The starting design is a 64-residue minibinder with two helices and a connecting loop, set against a DUF1330 domain-containing protein from Sphingomonadales.

Target: MTAYLIVTARIDDPDAFAAYVEAVQPLIAEHGGKLVGRGTPPVVLEGDWPWHTVGVLTFPSMEAAERFWHSPEYVEVKKLREGNSQFQVLLAQANA

Starting design: SLEEEIEKLLRFGEWASMFTNRAEEAEPEGYPSSEEDREYYKKLAEAFKKRFEKKLEEILEKLQ

A model of the two together, with the target as the first chain:
């Protein structure tokens, strides 16, 4: 059952973010993840949304997404964005 | 491999183009834009454009 990883971010260091994107994309693919809707800017219809970078990824299962997130490889790659960006990340499962 | 390097080049171009389009969107239907948002996306576009240009130079050097 498809899992969704929903990312909102405020990027304080664009060069560090670009390095993170380069490093993380093969790890995402290795766990069956796919980036969906990456070129679409968010439109805020209600509420406060201070982060203007939004990404949506799909994974084949909640377990695959959790293995990616907790993998030693991702823990190392995540350091590229720590201290120079603010991320909020949600993992949710689609209903079948 | 050269294919892997070309794929990296294309991905940097996609990210640069996406953020460039966001920065240049002056009158998006259904939502406001601001100078702060435009500057935010311009900086991101520049970061990916820089990586695109560097990767392109590296690929061209290997083809000599």
């Amino acid at each position: 059952m498809t899992a969704y990883l929903i990312v909102t971010a405020r990027i304080d260091d664009p060069d560090a973010f670009a390095a993170y994107v380069e490093a993380v994309q093969p790890l995402i693919a290795e766990h069956g993840g796919k980036l969906v809707g990456r070129g679409t800017p968010p439109v805020v219809l209600e509420g406060d949304w201070p982060w203007h970078t939004v990404g949506v990824l799909t994974f084949p299962s909640m377990e695959a997404a959790e293995r990616f997130w907790h993998s030693p490889e991702y823990v190392e790659v995540k350091k590229l964005r720590e201290g120079n960006s603010q991320f909020q990340v949600l993992l949710a499962q689609a209903n079948a | 491999s050269l294919e892997e390097e070309i794929e990296k080049l294309l991905r940097f171009g996609e990210w640069a183009s996406m953020f460039t389009n966001r920065a240049e969107e002056a009158e998006p239907e259904g939502y406001p834009s601001s100078e702060e948002d435009r500057e935010y996306y311009k900086k991101l576009a520049e970061a990916f454009k820089k990586r695109f240009e560097k990767k392109l130079e590296e690929i061209l050097e290997k083809l000599q």

The binder's Trp15, Leu44 and Phe48 gather around a hydrophobic target patch formed by Ile11, Pro14, Phe17, Val21 and Leu35. Around them, binder Glu14, Lys50 and Arg51 form salt bridges with target Arg38, Asp15 and Glu22, respectively.

Structures and outcomes alike are computed, so changes in binding are predictions rather than measurements. Each candidate mutates the template, the best binder so far, which is initially the starting design.

## Candidate 1

Predicted affinity after Arg22Gln+Lys43Glu+Leu44Asp is greatly reduced. In the template, Arg22 rests on target Pro41, Lys43 grazes Pro14, and Leu44 covers Ile11, Pro14 and Phe17. The variant cannot be placed reliably. Burying a charge at 44 is a plausible cause, though it is not isolated.

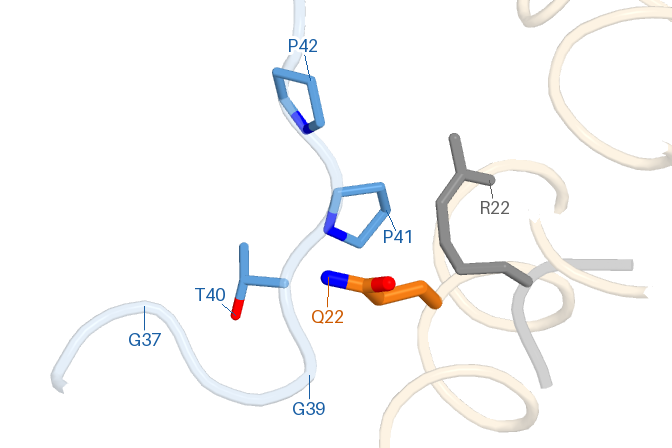
Arg22Gln near target Thr40, Pro41 and Pro42, with the old side chain gray, the new one orange and target residues blue. These views use one predicted model apiece and draw its polar contacts as dashes; a bond that most other predictions lack is treated as absent in the text.

## Candidate 2

Leu44Ile falls in a lower predicted affinity class. Isoleucine still reaches target Ile11, Pro14 and Phe17, but binder Trp15 loses target Leu35, and binder Tyr40 loses its hydrogen bond to target Thr53. Branching nearer the backbone may shift the fit, suggesting that shape matters alongside hydrophobicity.

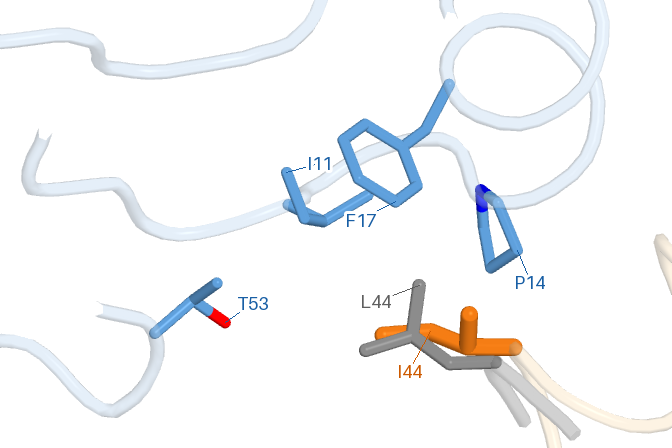
Leu44Ile beside target Ile11, Pro14, Phe17 and Thr53.

## Candidate 3

Versus the template, Leu44Val+Ala47Ile+Phe48Ala is predicted to bind far more weakly. No dependable pose emerges. Shrinking binder positions 44 and 48 probably uncovers the hydrophobic patch, while isoleucine may crowd target Pro14 and Asp15, where Ala47 sits.

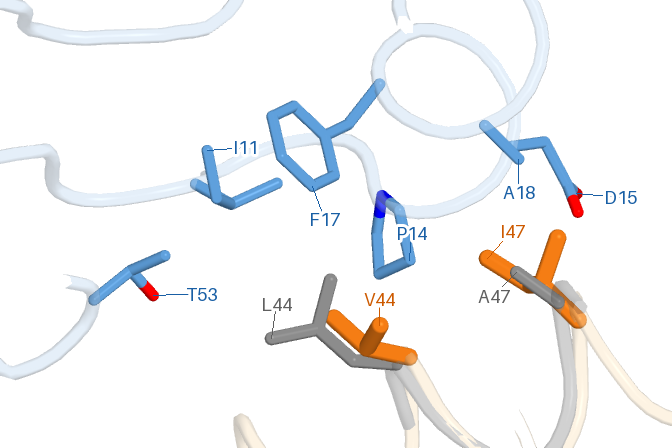
Leu44Val and Ala47Ile, overlaid on the template's pose, near target Ile11, Pro14, Asp15 and Phe17.

## Candidate 4

Modelled affinity after Lys8Glu+Gly30Ala+Tyr41Ser is reduced. Binder position 8, previously just brushing target Glu22, now presses a like charge against it. Ser41 gives up the tyrosine's hydrogen bond to the target's His52 backbone, and binder Asp37 also loses its bond to His52. Position 30 makes no lasting contact either way. Repulsion and lost bonds may both contribute.

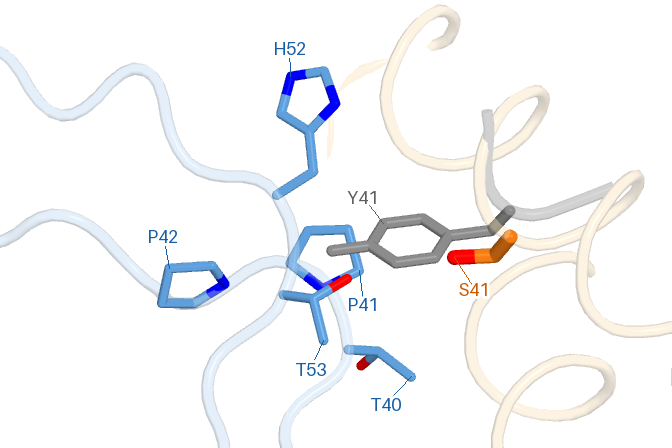
Tyr41Ser near target Thr40, Pro41 and His52.

## Candidate 5

The predicted affinity class for Lys8Ala+Tyr40His+Ala47Val is much lower, and its placement is uncertain. The template's Tyr40 lies against target Ile11 and hydrogen-bonds to that residue's backbone and to Thr53. The shorter histidine may not span this site, although the other mutations could also be responsible.

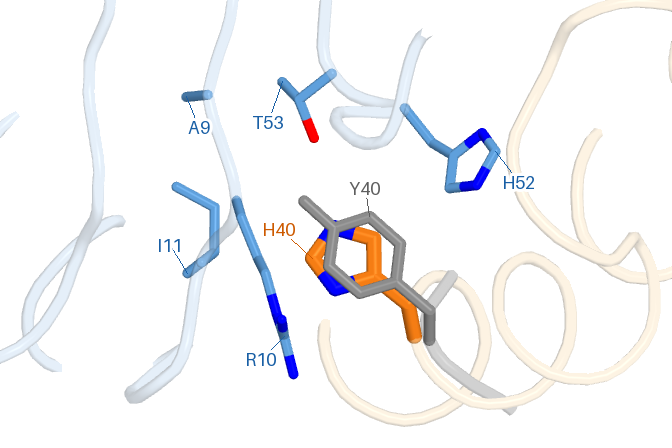
Tyr40His, overlaid on the template's pose, near target Ile11, His52 and Thr53.

## Candidate 6

Against the template, Phe12Leu+Glu14Phe+Tyr41Lys is expected to be a much weaker binder. No pose is trustworthy. The mutations alter the side chain touching target Glu22, remove the charge paired with Arg38, and replace the tyrosine bonded to the His52 backbone. Their effects cannot be separated.

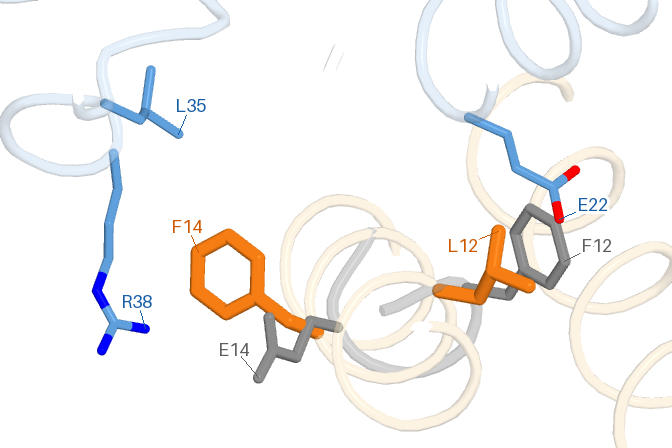
Glu14Phe and Phe12Leu near target Glu22, Leu35 and Arg38.

## Candidate 7

Computed affinity after Phe12Ile+Leu44Arg+Arg51Leu drops sharply, leaving no reliable pose. Binder Arg44 would bring charge to the hydrophobic patch. Leu51 can reproduce neither the arginine's salt bridge to target Glu22 nor its hydrogen bond to the Asp15 backbone. Either loss of complementarity could matter.

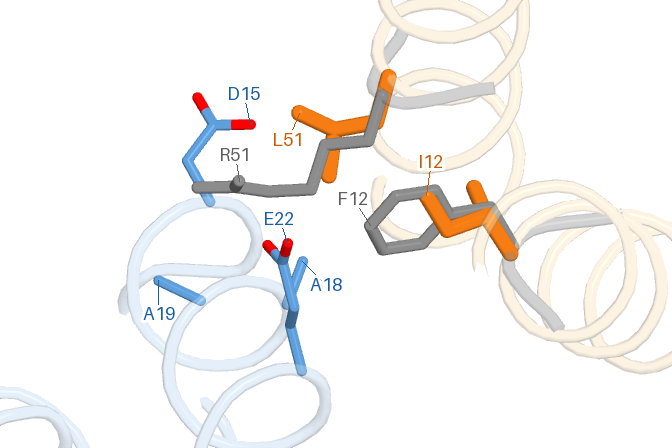
Arg51Leu and Phe12Ile, overlaid on the template's pose, near target Asp15, Ala18, Ala19 and Glu22.

## Candidate 8

The predicted affinity class for Tyr31Ala is essentially unaltered. The binder's loop loses its contact with target Val43, which therefore seems to contribute little. The template keeps its tyrosine.

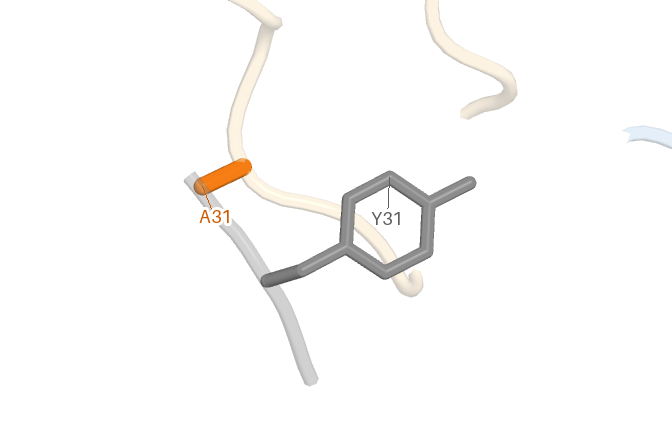
Tyr31Ala, with the old binder overlaid on the new pose and no target residue close enough to draw.

## Candidate 9

Versus the template, Trp15Thr is predicted to be the weaker binder. Tryptophan touches target Phe17, Val21 and Leu35, whereas threonine makes no stable contact, probably because it is too short. A new contact between binder Tyr41 and target Pro41 does not compensate.

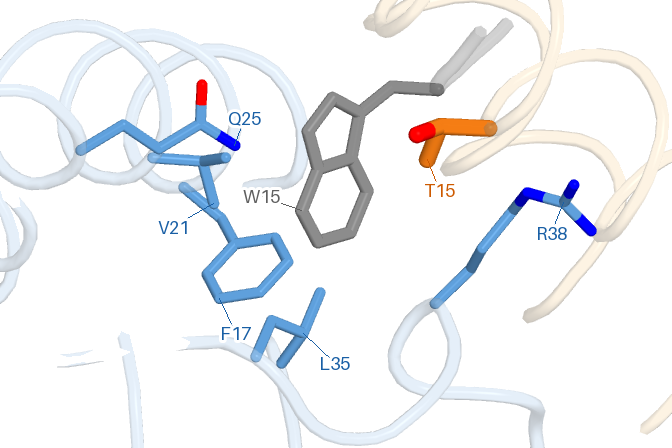
Trp15Thr facing target Phe17, Val21 and Leu35.

## Candidate 10

Predicted affinity after Glu14Ser+Tyr31Phe+Asp37Glu is reduced. The salt bridge to target Arg38 becomes a hydrogen bond, and the contact with Val43 disappears. Binder Glu37 loses the aspartate's bond to target His52 and only skims Pro41. Since Tyr31Ala is tolerated, the polar changes are the likelier causes.

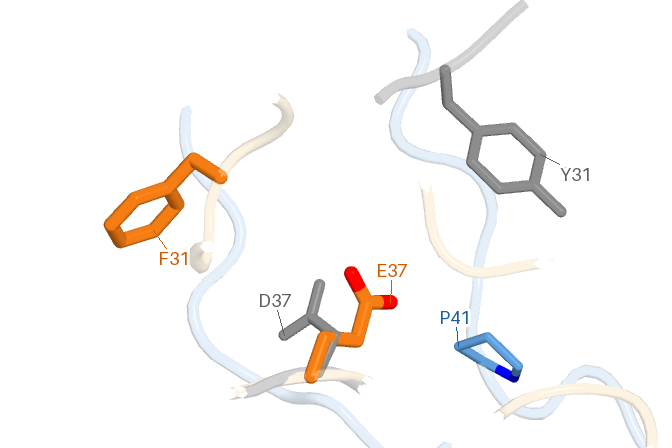
Tyr31Phe and Asp37Glu, with the old binder overlaid on the new pose and target Pro41 shown.

## Candidate 11

Asp37Asn+Ala47Ser+Arg51Phe falls in a far lower predicted affinity class and finds no convincing pose. It neutralizes the binder residue bonded to target His52, puts a hydroxyl beside Pro14, and removes a salt bridge to Glu22. As in candidate 7, the loss of Arg51 is suspect but not isolated.

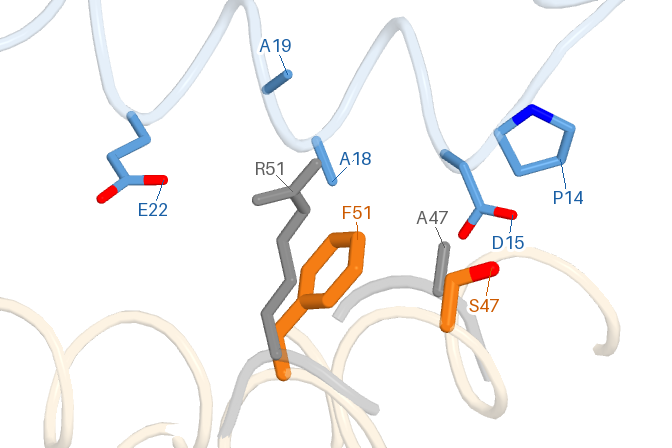
Arg51Phe and Ala47Ser, overlaid on the template's pose, near target Pro14, Asp15, Ala18 and Glu22.

## Candidate 12

Relative to the template, Gly30Met+Tyr31Phe+Phe48Met is expected to bind much more weakly, with its position unresolved. Flexible methionine may be a poor substitute for the flat ring lying on target Phe17, Ala18 and Val21. Replacing the binder's Gly30 could also strain its loop.

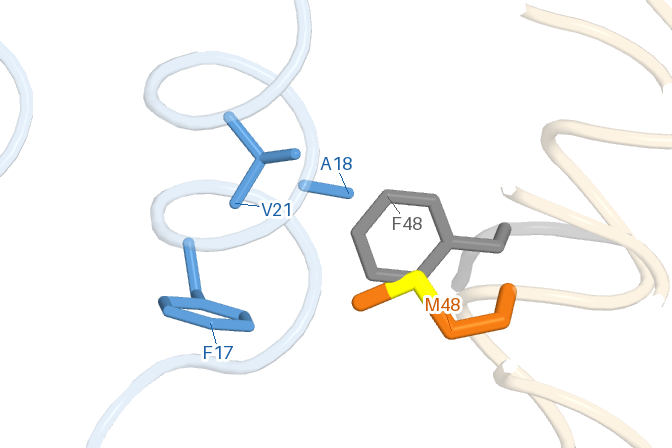
Phe48Met beside target Phe17, Ala18 and Val21.

## Candidate 13

Modelled affinity after Lys8Leu+Asp37Tyr+Leu44Phe is reduced, and the pose is doubtful. The mutations remove a positive charge near target Glu22, replace the aspartate bonded to His52, and enlarge the side chain over Ile11, Pro14 and Phe17. Crowding there is possible but unproven.

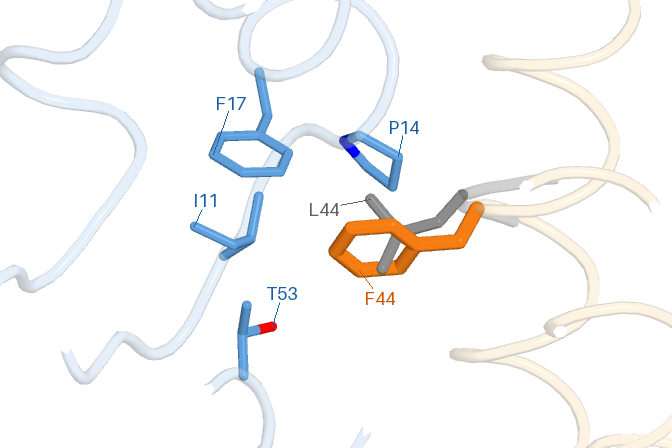
Leu44Phe near target Ile11, Pro14, Phe17 and Thr53.

## Candidate 14

The predicted affinity class for Phe12Leu+Trp15His+Ser17Glu is greatly improved. Binder Leu12 keeps the contact with target Glu22, His15 retains only Val21 of the tryptophan's partners, and position 17 remains clear of the target. Elsewhere, binder Lys8 settles against target Glu22 and Pro26, and binder Lys55 forms a salt bridge with Glu22.

The smaller side chains may let the helices seat better, with histidine still reaching the target where threonine does not. No single mutation can be credited, and all three pass into the new template.

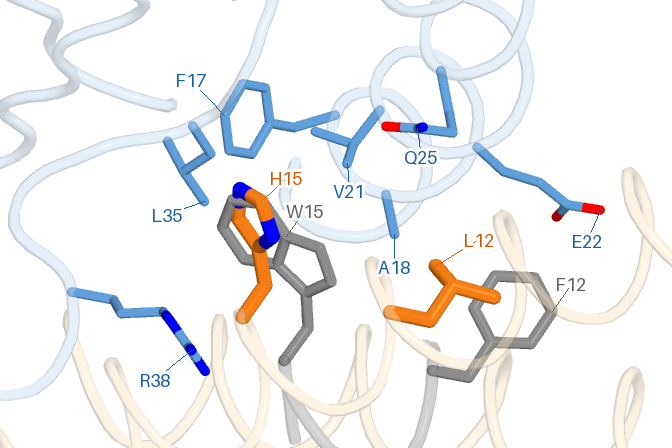
Trp15His and Phe12Leu near target Phe17, Val21, Glu22 and Arg38.

## Candidate 15

Versus the new template, Lys8Val is predicted to bind about equally well. Valine keeps the contacts with target Glu22 and Pro26 and adds Gln25, while binder His15 and Phe19 lose target Val21 and Phe17, respectively. A positive charge at 8 seems dispensable, but the template retains lysine.

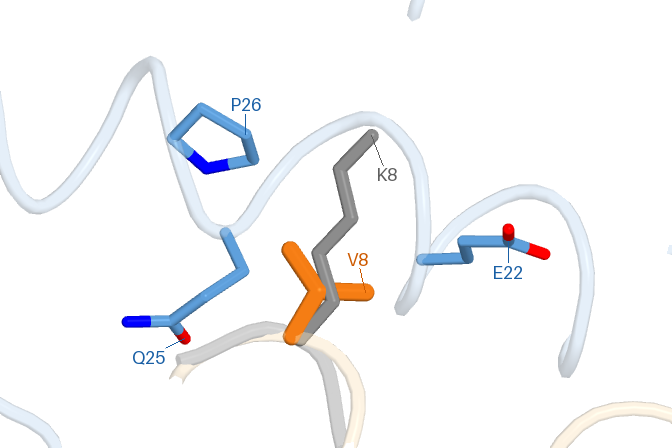
Lys8Val beside target Glu22, Gln25 and Pro26.

## Candidate 16

Computed affinity after Arg22Phe is improved. In the template, arginine touches target Pro41 and Pro42 and hydrogen-bonds to the His52 backbone. Phenylalanine instead lies against Arg38, Thr40 and Pro41. Binder His15 gains a hydrogen bond to target Arg38 and binder Tyr41 meets target Pro41, although binder Phe19 loses target Phe17. A neutral ring probably suits this proline-rich loop and avoids a like charge near Arg38. The mutation joins the template.

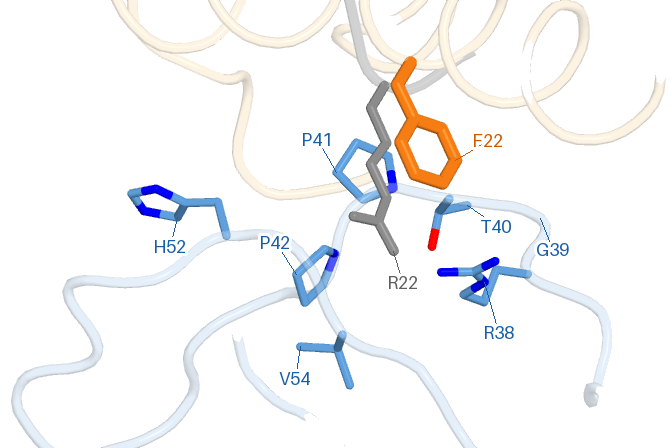
Arg22Phe against the target loop around Arg38, Thr40, Pro41 and Pro42.

## Candidate 17

The predicted affinity class for Glu7Gln+Arg11His+Phe48Tyr is severely compromised, and no pose is credible. In the template, Glu7 grazes target Gln25, while Arg11 hydrogen-bonds to Gln25 and reaches Leu35. Histidine may fall short of these partners, and tyrosine would bring a hydroxyl to the nonpolar surface around target Phe17 and Val21.

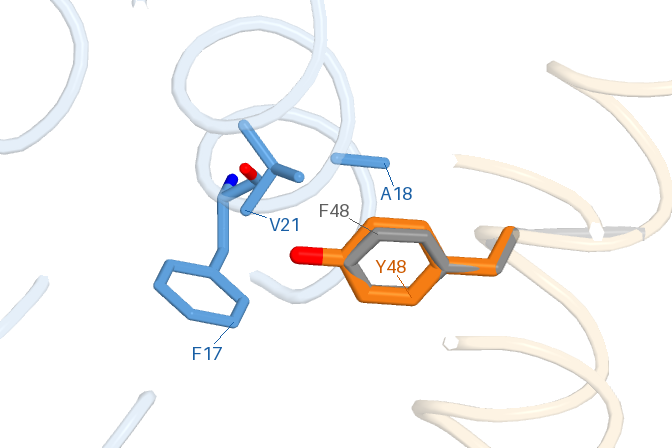
Phe48Tyr, overlaid on the template's pose, near target Phe17, Ala18 and Val21.

## Candidate 18

Versus the template, Phe48Ala is predicted to be a far weaker binder. Alanine loses target Phe17 and Val21 and only brushes Ala18, and binder His15 loses its bond to target Arg38. Binder Phe19 regains target Phe17, evidently without making up the loss. This single mutation points to the ring at 48 as a central anchor.

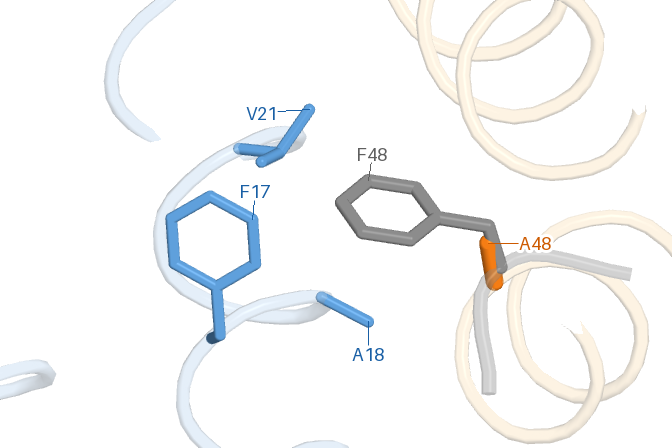
Phe48Ala facing target Phe17, Ala18 and Val21.

## Final design and target preferences

The best design is candidate 16, which carries Phe12Leu+Trp15His+Ser17Glu+Arg22Phe. It is predicted to bind far better than the start, through a confidently modelled interface.

Final design: SLEEEIEKLLRLGEHAEMFTNFAEEAEPEGYPSSEEDREYYKKLAEAFKKRFEKKLEEILEKLQ

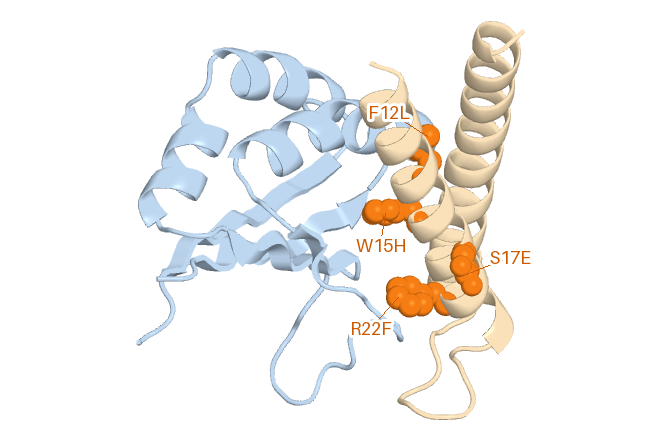
The final complex, with the target pale blue, the binder pale orange and the side chains that differ from the start as orange spheres.

The predictions favor well-fitted hydrophobic side chains at the center: binder Phe48 over target Phe17, Ala18 and Val21, and binder Leu44 over target Ile11 and Pro14. They also favor phenylalanine at binder position 22, against the target's Arg38–Pro41 loop. Position 15 appears to need enough reach to meet target Val21, with histidine serving well alongside Leu12 and Glu17.

With support only from combined mutations, they favor keeping the surrounding polar contacts: binder Tyr40 and Tyr41 with target Ile11, Thr53 and His52, binder Arg11 with target Gln25, and binder Arg51 with target Glu22. Binder lysines 50 and 55 also pair with the acidic target helix, though neither is tested. Positions 8 and 31 tolerate valine and alanine, respectively.

The predictions weigh against shrinking binder Phe48, or placing isoleucine at 44 or threonine at 15. Less directly, they discourage charge at 44, extra bulk at 47 and an acidic side chain facing target Glu22.